How can an antibody's loops grip a patch of β-strands where hydrophobic side chains lie among polar ones and exposed backbone? The hydrophobic groups benefit from cover, while each polar group that gives up its water needs a new hydrogen-bond partner. This is the problem posed by a site on a TonB-dependent receptor from Formosa, whose sequence here may represent a single domain.

Target: MSLKLTIFYLLFSFVSIPQEIKISGKVQDQNDLPISYANIILINKQDSSKILGTITNESGYFVIENIQAGTYNLEVSFVGYSSYTSELVIDKVLYLEPVALKEASQEELKVIEVFVDEPNE

Starting nanobody (VHH): ELQLVESGGGLVQAGGSLTVSCAASGFTGDFFFIGWSRQAPGKERELVAAIFSNGYLYYADTVKGRFTISRDNAKNTLYLQMNSLKPEDTAMYYCAKAELRYSIVTEYWGQGTQVTVSG

Modelled complex:
Amino acid sequence: MSLKLTIFYLLFSFVSIPQEIKISGKVQDQNDLPISYANIILINKQDSSKILGTITNESGYFVIENIQAGTYNLEVSFVGYSSYTSELVIDKVLYLEPVALKEASQEELKVIEVFVDEPNE
Amino acid sequence: ELQLVESGGGLVQAGGSLTVSCAASGFTGDFFFIGWSRQAPGKERELVAAIFSNGYLYYADTVKGRFTISRDNAKNTLYLQMNSLKPEDTAMYYCAKAELRYSIVTEYWGQGTQVTVSG
């Protein structure tokens, strides 16, 4: 009698584990103005082949869904700014504190000026 | 179908320069970033330089100021100019394309070109 009920409870509990995890946040500059279309990369530290990503919307907000629980490196970047990196332990839905990007250094700005499709070429 | 073909690797003395190139039929259309990754013996692959679809240029700290990524859209070719090469830059260099779909970043690599820095 109780054995069948016990098996049912164990199976039910086992099925309830795979909940979809998401994180959300906002990217802004040092003046609290939103940064649209910033790159967001989330890399699993135990399996670097597992990369999630998105871009911020016009209001600077982003959402990453379908995250397996684990430890990740978050990287946020945008043209003209130094990248931001943070380690995240993700075991539930997270609403991140705003990420404020700092303006790129002179060295980084020089690299940006050298890139890509010159009109005279 | 995406094809990434690297060339231009070789043996170079420390302090020297080398340009690697990638001919890629797949740089058209959607990408999250395109760039260069490298893998030294016994080490994990690392992203060295990339061009994001929004124009942001990424360089690993170990190569900033020495390496320059560029592309020629007319030839559909990606370049990595490597200056002031060090023995630590010895690795297999892979042309990489990343695509973003439903929050998943998928990376594609070519077969690689070997860069060996002696000294």

All structures and binding effects described here come from computation, and none is an experimental result. Residues are numbered sequentially along each chain, without an antibody numbering scheme.

At the start, binder F32 in CDR1 and F52 in CDR2 rest against target N39 and I41, while CDR3 runs along the target strand from I51 to T54. Each round makes one mutation in the incumbent, the best binder so far, and is judged against it.

Round 1. What does I to S at position 104, in CDR3, do?

Prediction: The variant ranks better and becomes the incumbent. Binder I104 only grazes target I51 and L52, and serine has no lasting contact, but the pose shifts. Framework E44 and L47 now meet target D47 and I51, respectively, and binder R45 forms a backbone hydrogen bond with target S49. These gains may outweigh the loss of binder Y56's contacts with target F78 and V79, and of binder V105's backbone bond to target I51.

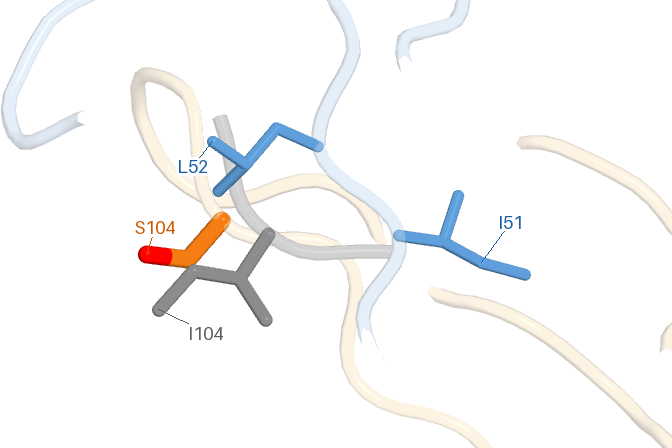
I to S at position 104, with the old side chain gray, the new one orange, and target I51 and L52 blue. The close-ups each come from a single predicted structure, whose polar contacts are dashed; the discussion ignores those that don't recur across predictions.

Round 2. How does F to G at position 32, in CDR1, fare?

Prediction: It ranks worse. Binder F32 lies against target I41 and G53, and with glycine the binder cannot be placed with confidence. Removing the ring probably uncovers this hydrophobic patch.

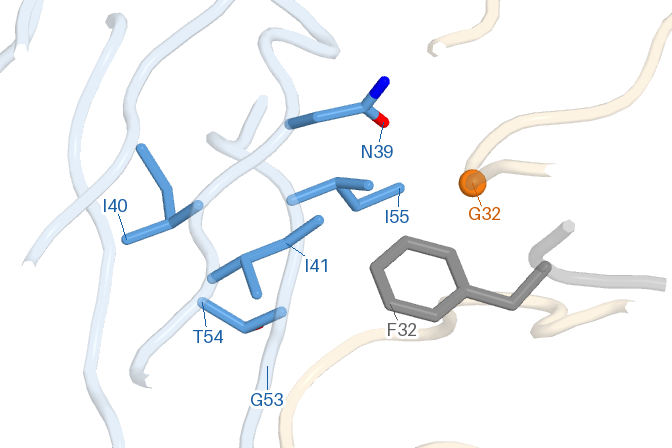
F to G at position 32, with target residues including I41 and G53.

Round 3. What follows from V to P at position 105, in CDR3?

Prediction: Predicted binding is greatly reduced. Binder V105 sits against target I51 and L52, whereas the proline variant has no reliable pose. Proline restricts the backbone and lacks an amide hydrogen, which may keep the loop from lying along the strand.

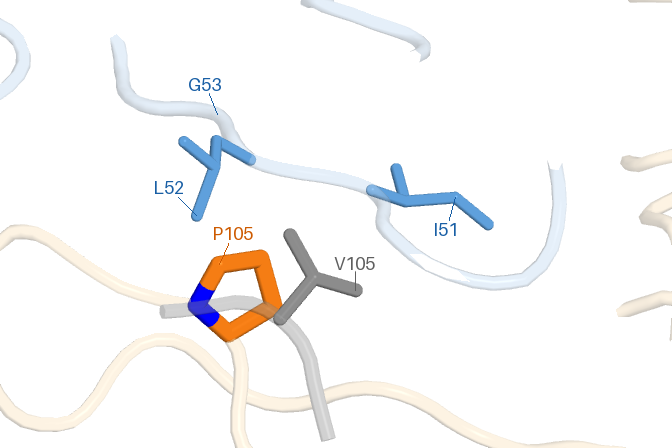
V to P at position 105, with target I51, L52 and G53.

Round 4. What is the effect of F to T at position 32?

Prediction: The variant ranks far worse. The ring that covers target I41 and G53 is gone, and no dependable pose emerges. Threonine and glycine both lack its broad, flat surface, though the contacts do not explain why threonine costs more.

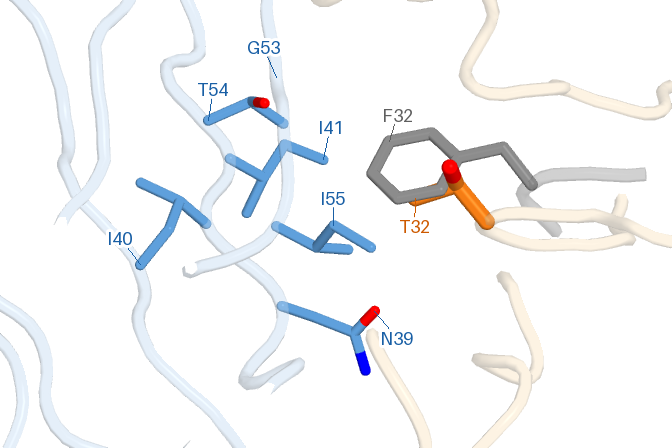
F to T at position 32, with target residues including I41 and G53.

Round 5. How does the design respond to Y to N at position 58, in CDR2?

Prediction: Predicted binding is reduced. Binder Y58 leans on target E75, and with asparagine the binder's placement becomes uncertain. A short amide probably cannot match the ring's reach.

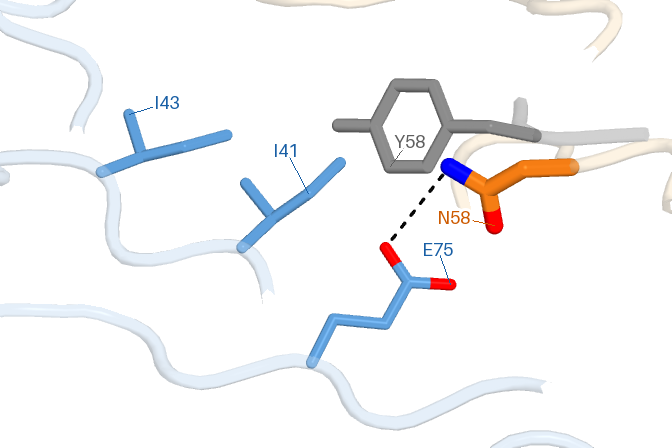
Y to N at position 58, with target I41, I43 and E75.

Round 6. What happens with G to P at position 55, in CDR2?

Prediction: This design ranks worse. Binder G55 only brushes target V79, yet proline leaves no trustworthy pose. The loop may need a backbone shape that glycine adopts easily.

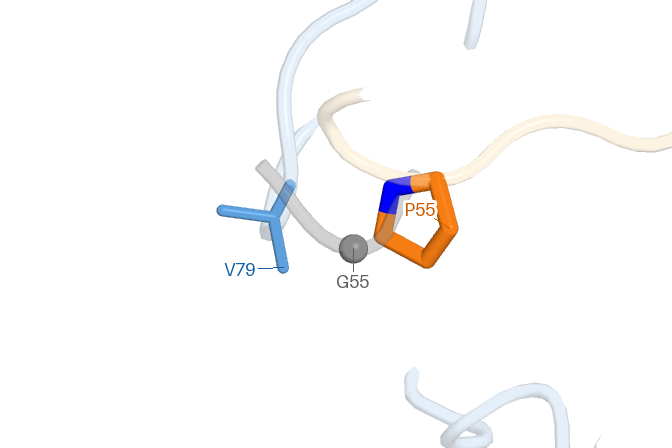
G to P at position 55, with target V79.

Round 7. How does E to Q at position 107, in CDR3, fare?

Prediction: Predicted binding is improved, and Q107 is carried forward. Both side chains make only glancing contact with target S49 and I51, so the contacts do not explain the gain. Removing a negative charge while keeping the shape may help.

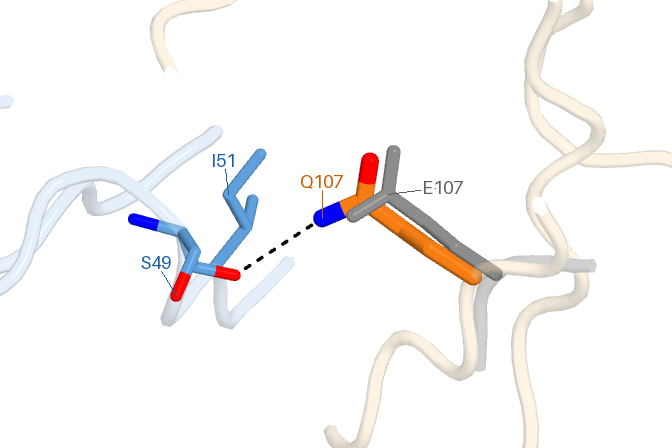
E to Q at position 107, with target S49 and I51.

Round 8. What follows from Y to G at position 102, in CDR3?

Prediction: The variant ranks better and takes over as incumbent. The tyrosine skims target G53 and T54, and glycine skims only G53. Elsewhere, binder F32 gains contact with target T54, and binder S103 with target E65. Shedding a bulky, little-used ring may let these residues settle closer.

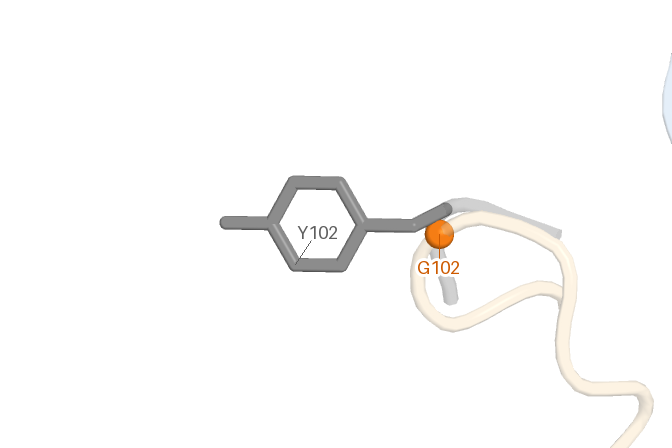
Y to G at position 102, with no target residue near enough to be drawn.

Round 9. What does S to G at position 103, in CDR3, do?

Prediction: It ranks worse. Binder S103 forms a backbone-to-backbone hydrogen bond with target G53, nestles against I64 and E65, and bonds to E65's backbone. Glycine keeps only a faint touch on G53, suggesting that the serine anchors the loop. A new contact between binder N73 and target F115 apparently does not compensate.

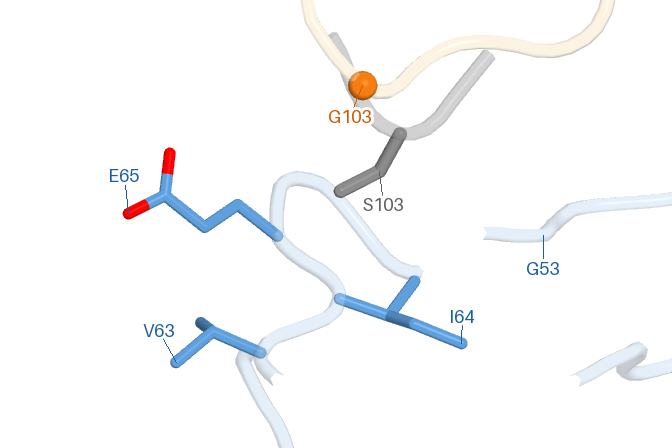
S to G at position 103, with target G53, V63, I64 and E65.

Round 10. What is the effect of I to M at position 34, in CDR1?

Prediction: Predicted binding is sharply reduced. Binder I34 has no persistent target contact, yet methionine leaves the pose uncertain. The contacts offer no explanation, although isoleucine may support the nanobody's fold beneath the loop.

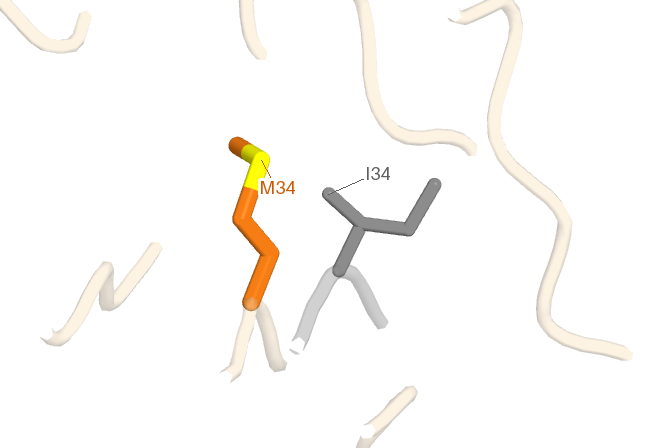
I to M at position 34, with no target residue near enough to be drawn.

Round 11. What happens with N to D at position 54, in CDR2?

Prediction: The design ranks far better, and D54 joins the incumbent. Aspartate keeps asparagine's hydrogen bond to target N39, adds one to the backbone of target V79 and presses against that residue. Binder Y56 also gains packing against target S83. The carboxylate is a strong acceptor and plausibly suits a backbone NH better than the neutral amide does.

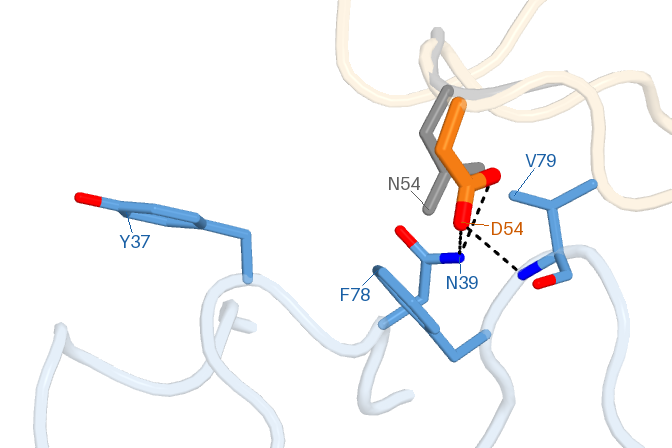
N to D at position 54, with target Y37, N39, F78 and V79.

Round 12. How does D to T at position 54 compare?

Prediction: Predicted binding is greatly reduced. Threonine still bonds to target N39 and rests against it, but loses both the bond and the packing at V79. Binder Y56 also loses its hydrogen bond and packing with target S83. A short, branched alcohol seems unable to bridge N39 and V79.

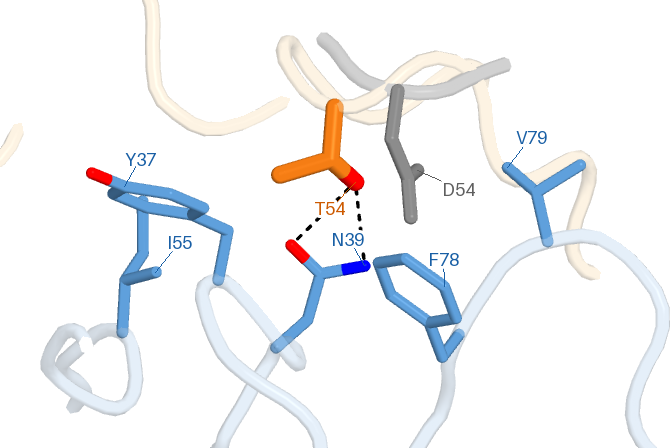
D to T at position 54, with target residues including N39 and V79.

Round 13. What does F to R at position 52, in CDR2, do?

Prediction: It ranks far worse. Binder F52 covers target N39 and I41, and the arginine variant has no reliable placement. A flexible, charged side chain is probably a poor partner for hydrophobic I41.

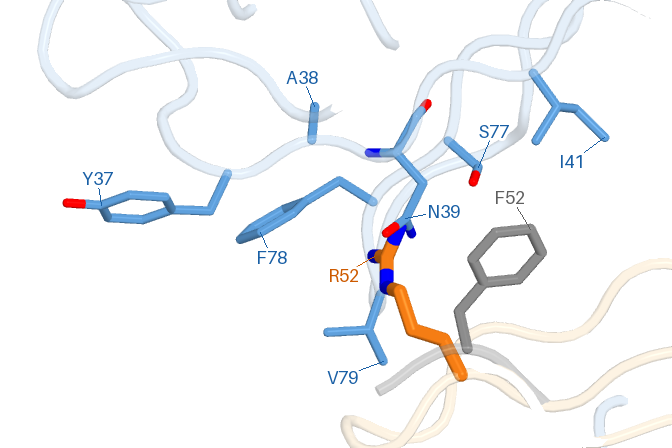
F to R at position 52, laid onto the earlier design's pose, with target residues including N39 and I41.

Round 14. How does F to S at position 52 fare?

Prediction: Predicted binding is strongly reduced. With serine replacing the ring over target N39 and I41, the pose is again uncertain. Serine is neutral, so the shared problem is more likely lost hydrophobic surface than charge alone.

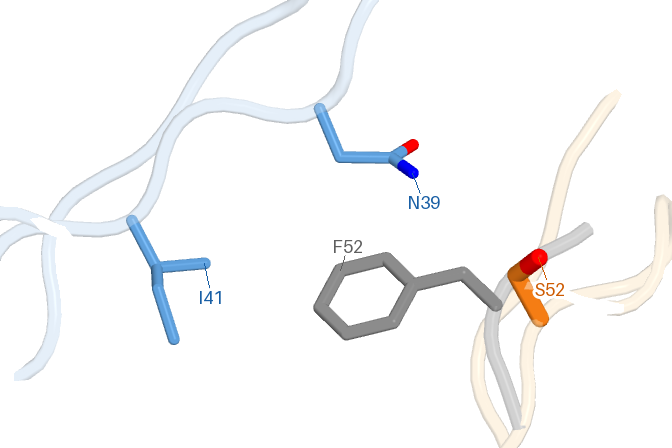
F to S at position 52, laid onto the earlier design's pose, with target N39 and I41.

Round 15. What follows from G to I at position 55?

Prediction: The variant ranks far worse. Glycine's light touch on target V79 gives way to a complex that cannot be modelled confidently. Together with the proline result, this suggests that the turn depends on glycine's small size or backbone freedom.

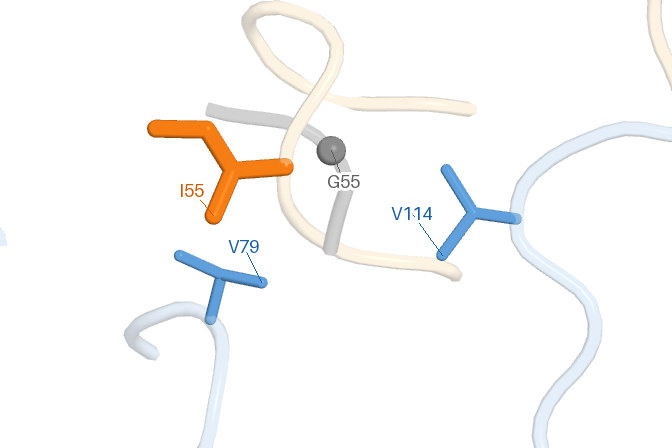
G to I at position 55, laid onto the earlier design's pose, with target V79 and V114.

Round 16. What is the effect of F to Q at position 52?

Prediction: Predicted binding is much reduced. Glutamine could in principle hydrogen-bond to target N39, but no convincing pose replaces the ring's contacts with N39 and I41. Charged, small and mid-sized polar replacements all point to a need for nonpolar cover.

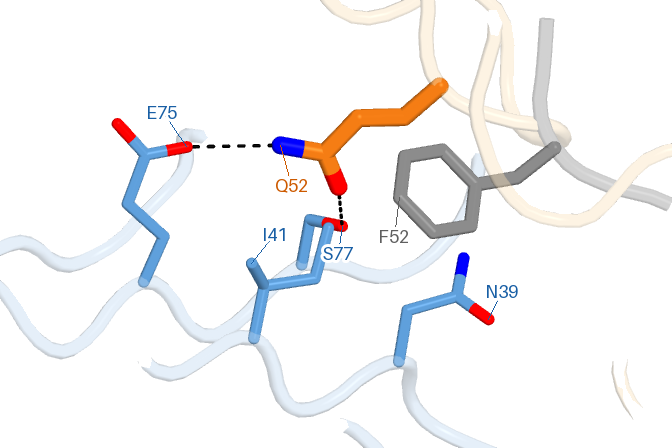
F to Q at position 52, with target N39, I41, E75 and S77.

Round 17. How does the design respond to D to E at position 54?

Prediction: It ranks far worse. Glutamate keeps the charge and the hydrogen bond to target N39, and lies against N39, F78 and V79, but the bond to V79's backbone disappears. The extra methylene probably misplaces the carboxylate.

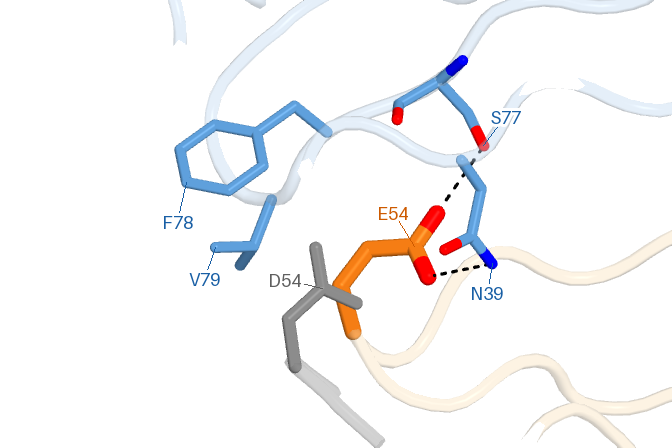
D to E at position 54, with target N39, S77, F78 and V79.

Round 18. What happens with I to P at position 51, in the binder's CDR2?

Prediction: Predicted binding is greatly reduced. Binder I51 rests on target F115, while proline has no stable contact and the binder adopts a different pose. Proline may also distort the backbone leading into binder F52 and D54.

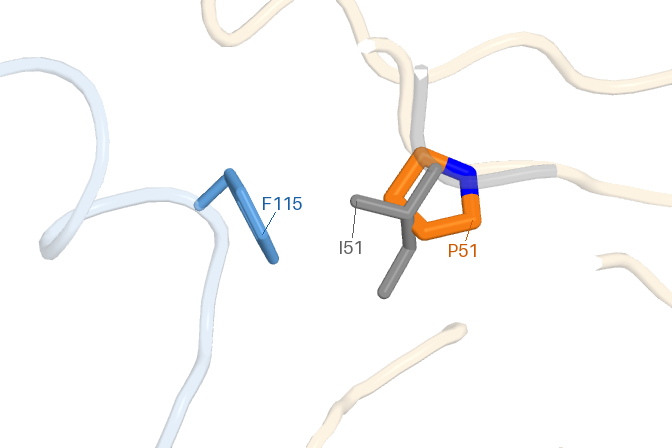
I to P at position 51, with the old binder laid onto the new pose and target F115 drawn.

The best design overall is the incumbent from round 11. It carries I to S at position 104, E to Q at position 107, Y to G at position 102 and N to D at position 54. It ranks far better than the start, and its interface is predicted with confidence.

Final design: ELQLVESGGGLVQAGGSLTVSCAASGFTGDFFFIGWSRQAPGKERELVAAIFSDGYLYYADTVKGRFTISRDNAKNTLYLQMNSLKPEDTAMYYCAKAELRGSSVTQYWGQGTQVTVSG

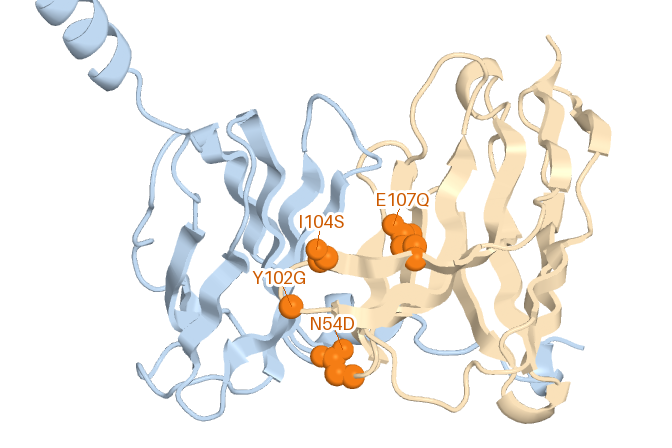
The whole final complex, with the target pale blue, the binder pale orange and the side chains that differ from the start as orange spheres.

The predictions favor a binder that covers this target's strands with aromatic and aliphatic side chains. Binder F32, F52 and Y58 gather around target I41, binder L47 and V105 meet target I51, and binder L100 lies over target G53 and T54. Of these, positions 47 and 100 are supported only by modelled contacts.

They also favor short polar side chains that reach the target's backbone: aspartate at binder position 54, bridging target N39 and V79, and serine at 103, beside target G53 and E65. Binder Y56 adds hydrogen bonds to target E75 and S83, and binder R45 bonds to target S48 and S49, though neither is tested by mutation. At lightly engaged binder positions, the preferences are glycine at 55 and 102, serine at 104 and glutamine at 107.

In the binder, the predictions argue against trading the rings at 32, 52 and 58 for small or polar residues, altering aspartate's length or charge at 54, removing the side chain at 103, and placing proline at 51, 55 or 105. They also favor leaving I34 and G55 alone, despite how little either touches the target.